# An antibody against a Microviridae nonstructural protein

The surface our antibody covers on this Microviridae nonstructural protein is a patchwork of strands, helices and loops, with hydrophobic side chains and exposed backbone among acidic and basic groups. Every structure and outcome here is a computational prediction, and none comes from an experiment.

Here is the target: MRLEIFSVFDIALGAFGRPMFLNSVGQAMRSFSDEVNRKSDDNNMYRHPEDFALFHCGTWVDDDGSFEVFDRPQRLTNAVDVLVKEN

And here is the starting antibody Fv: VH: QVQLVQSGGEVKKPGASVKVSCKASGYTFTESDYSWVRQAPGQGLEWMGWINPNSGLTNYEQKFQGRVTMTTDTSTGTAYMELRSLTSDDTAVYYCARDDEEDYLSPGIRAMAVWGQGTTVTVSS VL: DIQLTQSPDSLAVSLGERATINCKSSQSLLHPSIGVNLLAWYQQKPGQPPKLLIYWASTRFSGVPDRFSGSGSGTDFTLTISSLQAEDVAVYYCQQGFLSPRTFGGGTKVDIK

Here is the predicted structure of the unmutated complex.
Amino acid sequence: MRLEIFSVFDIALGAFGRPMFLNSVGQAMRSFSDEVNRKSDDNNMYRHPEDFALFHCGTWVDDDGSFEVFDRPQRLTNAVDVLVKEN
Amino acid sequence: QVQLVQSGGEVKKPGASVKVSCKASGYTFTESDYSWVRQAPGQGLEWMGWINPNSGLTNYEQKFQGRVTMTTDTSTGTAYMELRSLTSDDTAVYYCARDDEEDYLSPGIRAMAVWGQGTTVTVSS
Amino acid sequence: DIQLTQSPDSLAVSLGERATINCKSSQSLLHPSIGVNLLAWYQQKPGQPPKLLIYWASTRFSGVPDRFSGSGSGTDFTLTISSLQAEDVAVYYCQQGFLSPRTFGGGTKVDIK
Repeated sequence: MRLEIFSVFDIALGAFGRPMFLNSVGQAMRSFSDEVNRKSDDNNMYRHPEDFALFHCGTWVDDDGSFEVFDRPQRLTNAVDVLVKEN
Repeated sequence: QVQLVQSGGEVKKPGASVKVSCKASGYTFTESDYSWVRQAPGQGLEWMGWINPNSGLTNYEQKFQGRVTMTTDTSTGTAYMELRSLTSDDTAVYYCARDDEEDYLSPGIRAMAVWGQGTTVTVSS
Repeated sequence: DIQLTQSPDSLAVSLGERATINCKSSQSLLHPSIGVNLLAWYQQKPGQPPKLLIYWASTRFSGVPDRFSGSGSGTDFTLTISSLQAEDVAVYYCQQGFLSPRTFGGGTKVDIK
């Protein structure tokens, strides 16, 4: 089994969040988009989407417990680019 | 040397489709987003949309939504834009451009630093 | 959508004189956490693709001559050519990258008087 490794970078903090291990890039994109668009006063990604981006960091392989990481995290999207607009 | 080389000009009839290619070289293809911009004769620049080659995420300008498809082939380092149901209003030069950033952790410059040479598409009956 | 309004539509300036182009945004382009404005300026000559001059409102792109400078914040931005050269005859566009869809200003044609 292979899990893809993702993290959200917070520009205001200058830091990556806790890594997430998911089955695919598509799953990560959907989860990120859903959270960015969750309208709530306690959701900083909805309130300040300009500060957040989703990155793909590598792959974890359960056969040997190895990590296949990129030379640098690869940006998948900025939060502003998945924010659903309303008229 | 960083460059984008586009496919050659095309003449199309109304109702046809066109697919323009944009081959990237001189850098890692997946480190940038790719935008498509068109310019009708004597007119200004019109942003059509962009694609992220890592996620496949696209963002299309609303007037093209449903008529445009942007794709990439990471194995060849090539971006594609297909515009369907052409009318004479689609006669323009079509540019691909690299959305790029000086720092990969920034929000990006959200601007196009490297442009292809342009592809002229003429739609006439 | 964010509208960008450029002024003037055209401008004639004597060789060696200052050219000033304005771009007004319908809403703020400021990224508050890093303090940059997501506005770019392009130069386009006939038969050529646009060339990036300025990004983040005031940061000159690599290889762009010092006579080009950008200023402004929030909604009001200016491109200045401090000493116009013959090769600066072109159409200039502003572009915002703050929201999708990205939008361009209508362009400003700069000619030698």

Numbering runs sequentially along each chain, rather than by an antibody scheme.

## Around the target's acidic helical residues

We begin with heavy-chain N59→D, in CDR-H2, which ranks lower than the starting design. The asparagine only grazes target D81. Aspartate might repel that carboxylate, but the mutant's placement is too uncertain to tell.

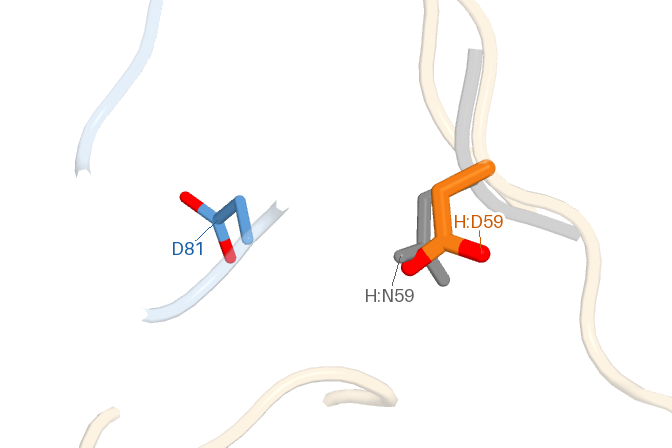
Heavy-chain N59→D is overlaid on the earlier pose near target D81, with the old side chain gray, the new one orange and the target blue. In every panel, a dashed line is a polar contact in that particular model; the text counts only contacts that most of the models share.

Light-chain H31→N, in CDR-L1, is also predicted to diminish binding. Histidine rests against target E50 and hydrogen-bonds to its backbone. Asparagine does neither, merely brushing target Q74 in a shifted pose, so we keep the starting design.

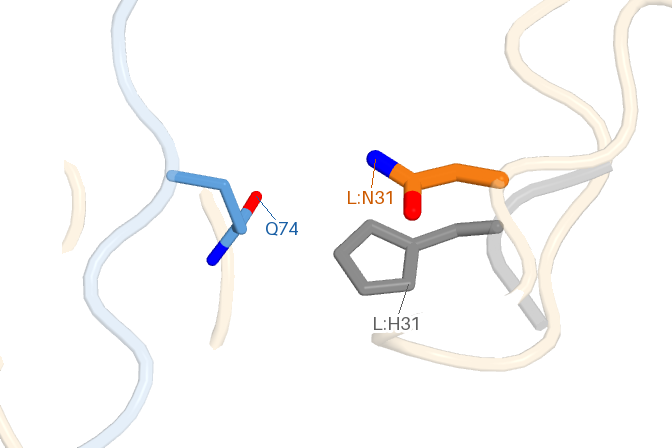
Light-chain H31→N appears near target Q74, with the old binder overlaid on the new pose.

Heavy-chain W50→F, in CDR-H2, ranks higher and becomes the running best. Both rings lie against target D81, but now heavy-chain L57 reaches target V82, and heavy-chain N59 hydrogen-bonds to the target's D81 backbone. The smaller ring may let the loop settle closer, although heavy-chain D33 also approaches the like charge of target D81.

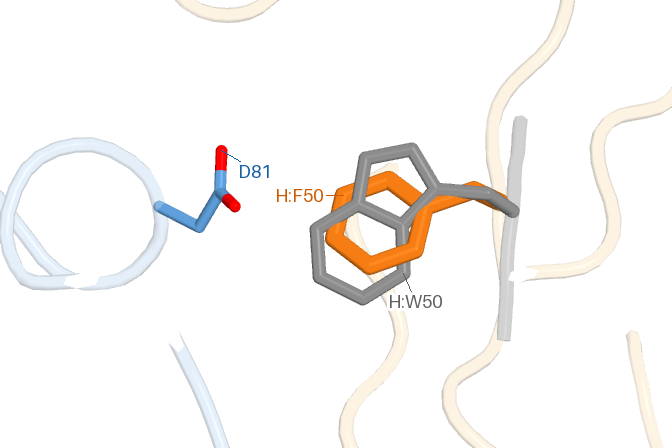
Heavy-chain W50→F is shown beside target D81.

## Along the target strand from Q74 to N78

Now take heavy-chain N52→G in CDR-H2 with heavy-chain P107→L in CDR-H3. This mutant ranks far lower. The asparagine's hydrogen bond to the target's R75 backbone and its contact with target L76 disappear. Where proline met target I11, leucine only skims target Q74 in a different pose. We cannot divide the blame.

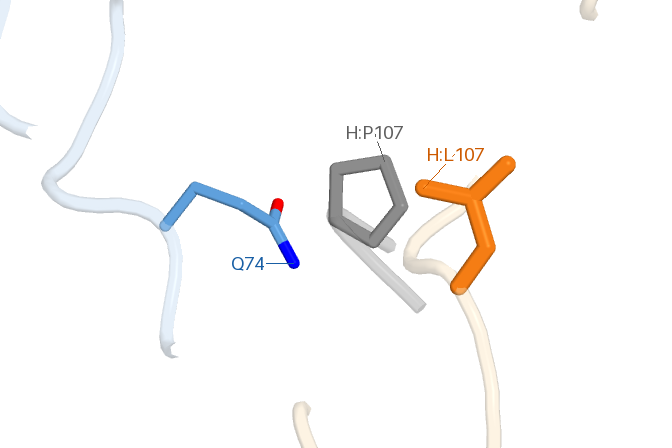
Heavy-chain P107→L appears near target Q74, with the old binder overlaid on the new pose.

In CDR-H1, heavy-chain E31→Y is predicted to boost binding, and we carry it forward. Despite its complementary charge, glutamate hardly reaches target R72. Tyrosine lies against it, plausibly because a ring offers arginine a broad surface. Heavy-chain T30 and N54 also engage target Q74, and heavy-chain Y104 picks up target F16.

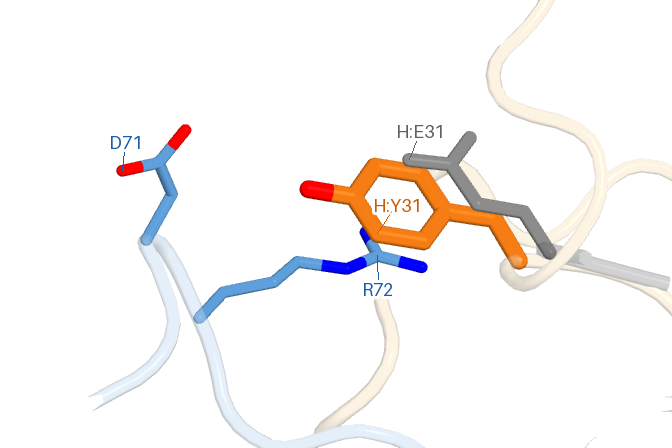
Heavy-chain E31→Y is shown with target D71 and R72.

Pairing heavy-chain S55→A in CDR-H2 with heavy-chain Y104→T in CDR-H3 gives a mutant that ranks much lower. Alanine still touches target M29 but lacks serine's hydrogen bond to the target's L76 backbone. Tyrosine spans target F16, F55, R72 and P73 and makes a backbone hydrogen bond with target R75; threonine retains only the R72 contact. Either loss could matter.

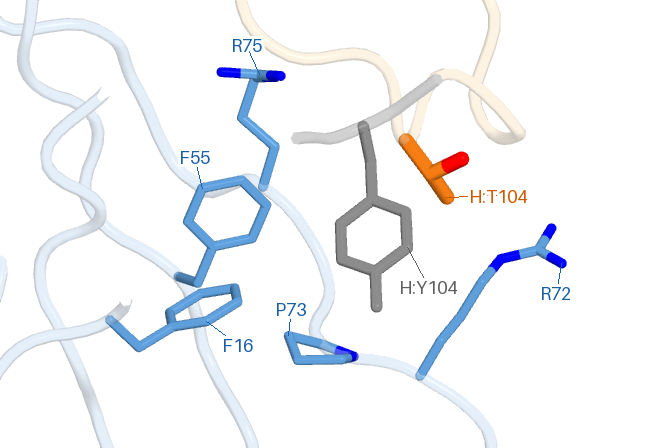
Heavy-chain Y104→T is shown among target F16, F55, R72, P73 and R75.

Heavy-chain T30→G in CDR-H1, together with heavy-chain R110→K in CDR-H3, is predicted to diminish binding sharply. Threonine's hydrogen bond to target Q74 goes, as does arginine's salt bridge to target D81. The antibody moves, and lysine bonds to target Q74 instead.

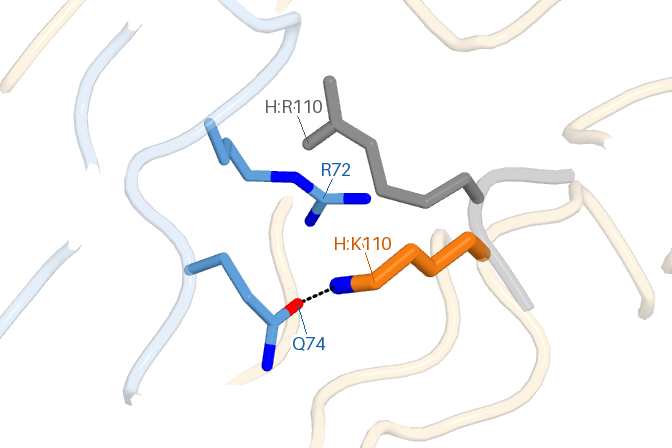
Heavy-chain R110→K appears near target R72 and Q74, with the old binder overlaid on the new pose.

What about heavy-chain R110→K alone? It ranks lower than the running best, though less drastically than the pair. Lysine keeps the charge yet loses the bridge to target D81, only grazing target N78. Arginine's reach and forked hydrogen-bonding group probably matter here.

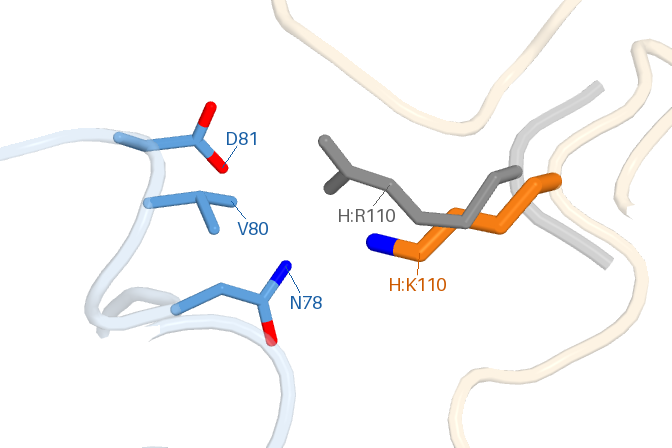
Heavy-chain R110→K is shown with target N78, V80 and D81.

## The hydrophobic patches and their polar neighbours

With heavy-chain L105→Y, in CDR-H3, the design ranks far lower. Leucine nestles against target F9 and F16, whereas tyrosine keeps only F9. Heavy-chain Y31 also trades target R72 for Q74. A longer, polar-tipped side chain seems to fit this hydrophobic patch poorly.

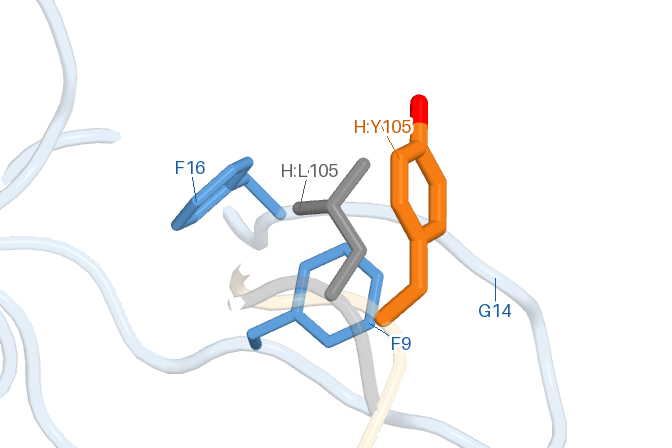
Heavy-chain L105→Y is shown with target F9, G14 and F16.

Next come heavy-chain Y31→F and S55→L, which together greatly diminish predicted binding. The antibody is displaced, and phenylalanine lacks tyrosine's contact with target R72. Leucine meets target F9, abandoning serine's contacts with target M29 and L76. Both replacements remove a hydroxyl, but their effects are not separated.

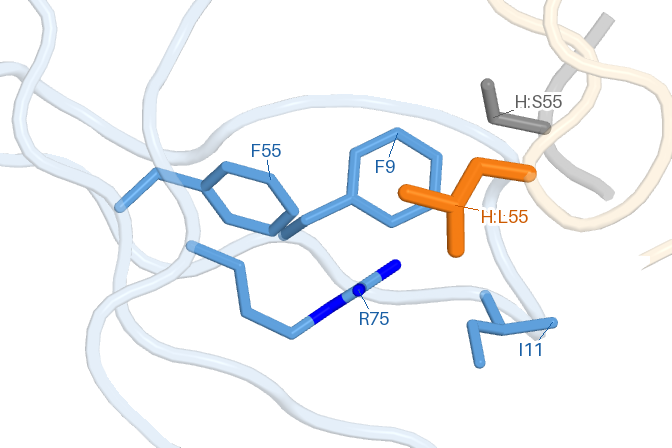
Heavy-chain S55→L appears among target F9, I11, F55 and R75, with the old binder overlaid on the new pose.

Heavy-chain R110→A ranks far below the running best. Alanine cannot bridge to target D81 and just brushes target D71 in an altered pose. Heavy-chain L57 and N59 lose their hold on target V82 and D81 too, suggesting that arginine helps anchor the antibody at this helix.

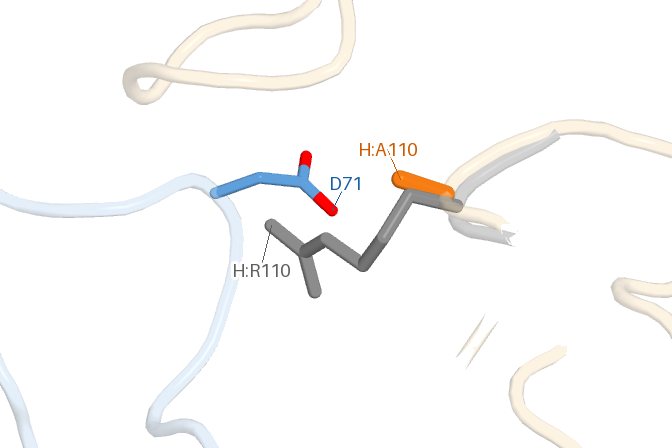
Heavy-chain R110→A appears near target D71, with the old binder overlaid on the new pose.

Light-chain H31→A leaves the ranking essentially unchanged, so histidine stays. Alanine still touches target E50, without the backbone hydrogen bond or the contact with target D51. New contacts elsewhere, including light-chain I34 against target I11, may compensate. Losing that hydrogen bond is therefore unlikely to explain the earlier asparagine result by itself.

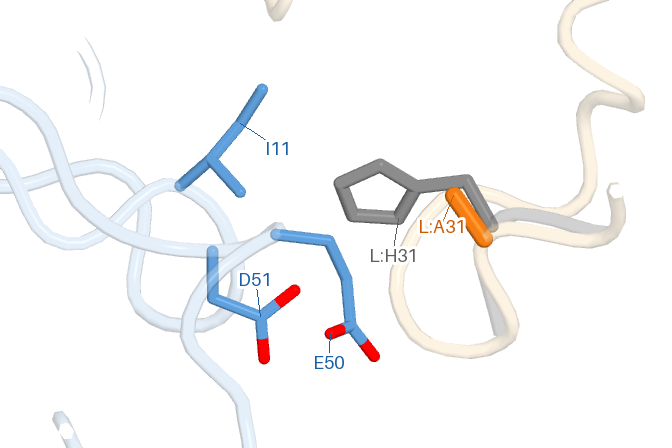
Light-chain H31→A is shown with target I11, E50 and D51.

The mutant carrying heavy-chain S55→Y ranks much lower. Serine tucks against target M29 and L76, bonding to the latter's backbone; tyrosine reaches target V25 instead. Heavy-chain T30 also loses its bond to target Q74. This single replacement suggests a snug site suited to a small hydrogen-bonding residue.

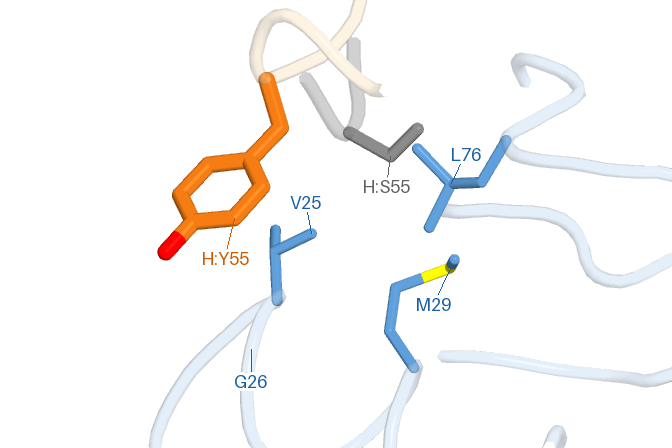
Heavy-chain S55→Y is shown among target V25, G26, M29 and L76.

## The target's C-terminal region and I11 loop

Heavy-chain F50→Y is predicted to diminish binding. The ring remains against target D81, but heavy-chain L57 loses target V82 and light-chain L99 loses target V80. Tyrosine and tryptophan are both larger and more polar than phenylalanine, which may hinder a close approach.

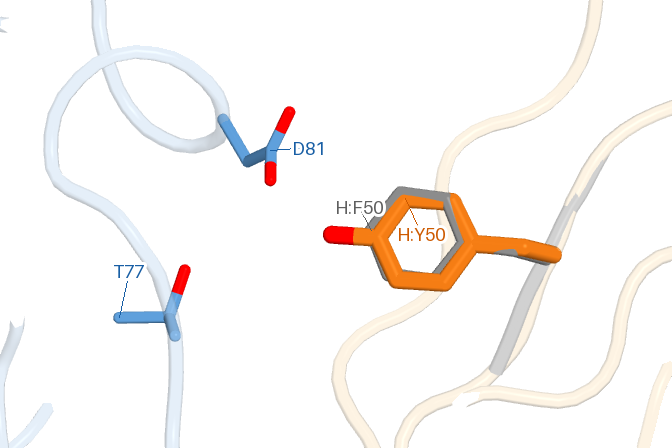
Heavy-chain F50→Y is shown with target T77 and D81.

Combine light-chain I34→V in CDR-L1 with light-chain P101→E in CDR-L3, and the mutant ranks higher, becoming the running best. Valine settles against target I11, which isoleucine only grazed. Glutamate turns proline's glancing contact with target K85 into a salt bridge, although light-chain S100 loses its backbone hydrogen bond there. Better fit, charge pairing or both could be responsible.

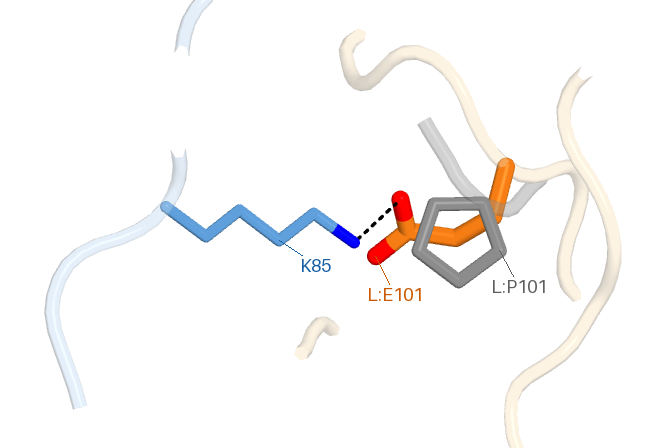
Light-chain P101→E is shown beside target K85.

Heavy-chain D100→G and G108→P, both in CDR-H3, together boost predicted binding, and we keep them. Neither aspartate nor glycine at position 100 contacts the target consistently. Position 108 gains only a faint touch on target I11, while heavy-chain P107 loses its contact there. The contacts do not explain the gain; a change in the loop's preferred shape might.

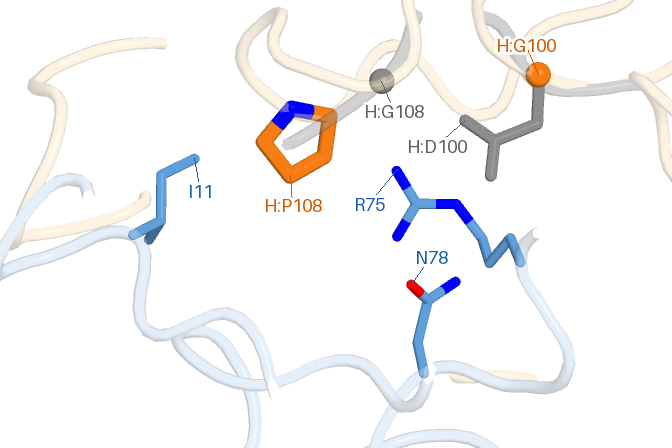
Heavy-chain D100→G and G108→P are shown with target I11, R75 and N78.

## The whole interface

The best design overall carries heavy-chain E31→Y, W50→F, D100→G and G108→P, plus light-chain I34→V and P101→E. It ranks far higher than the start, and its interface is predicted with confidence.

Here is its sequence: VH: QVQLVQSGGEVKKPGASVKVSCKASGYTFTYSDYSWVRQAPGQGLEWMGFINPNSGLTNYEQKFQGRVTMTTDTSTGTAYMELRSLTSDDTAVYYCARDGEEDYLSPPIRAMAVWGQGTTVTVSS VL: DIQLTQSPDSLAVSLGERATINCKSSQSLLHPSVGVNLLAWYQQKPGQPPKLLIYWASTRFSGVPDRFSGSGSGTDFTLTISSLQAEDVAVYYCQQGFLSERTFGGGTKVDIK

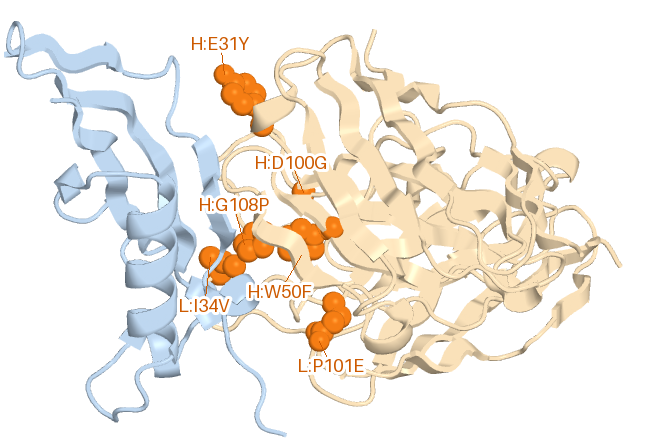
The final complex shows the target in pale blue and the binder in pale orange, with side chains that differ from the start as orange spheres.

So what does this target want? Along its strand, the predictions favor compact polar residues that bond to backbone: heavy-chain N52, N54 and S55, facing target R75 and L76. Nearby, they favor aromatic heavy-chain Y31 against target R72, and aliphatic heavy-chain L105 against target F9 and F16. The ring of heavy-chain Y104 spans both areas, though it was never replaced alone.

At target D81, the predictions prefer phenylalanine at heavy-chain position 50 and arginine at heavy-chain position 110. They favor light-chain V34 and E101, facing target I11 and K85, as a pair, and likewise heavy-chain G100 and P108. The salt bridges from heavy-chain R110 and light-chain E101 are not among the final model's contacts, so treat those explanations cautiously.

The predictions argue against tyrosine at heavy-chain positions 50, 55 and 105, shortening heavy-chain R110 and, less certainly, an acid at heavy-chain position 59. Light-chain position 31 tolerates alanine but fares worse with asparagine. On this modelled surface, fit appears to count alongside charge, and even a conservative replacement can disturb contacts well beyond its own position.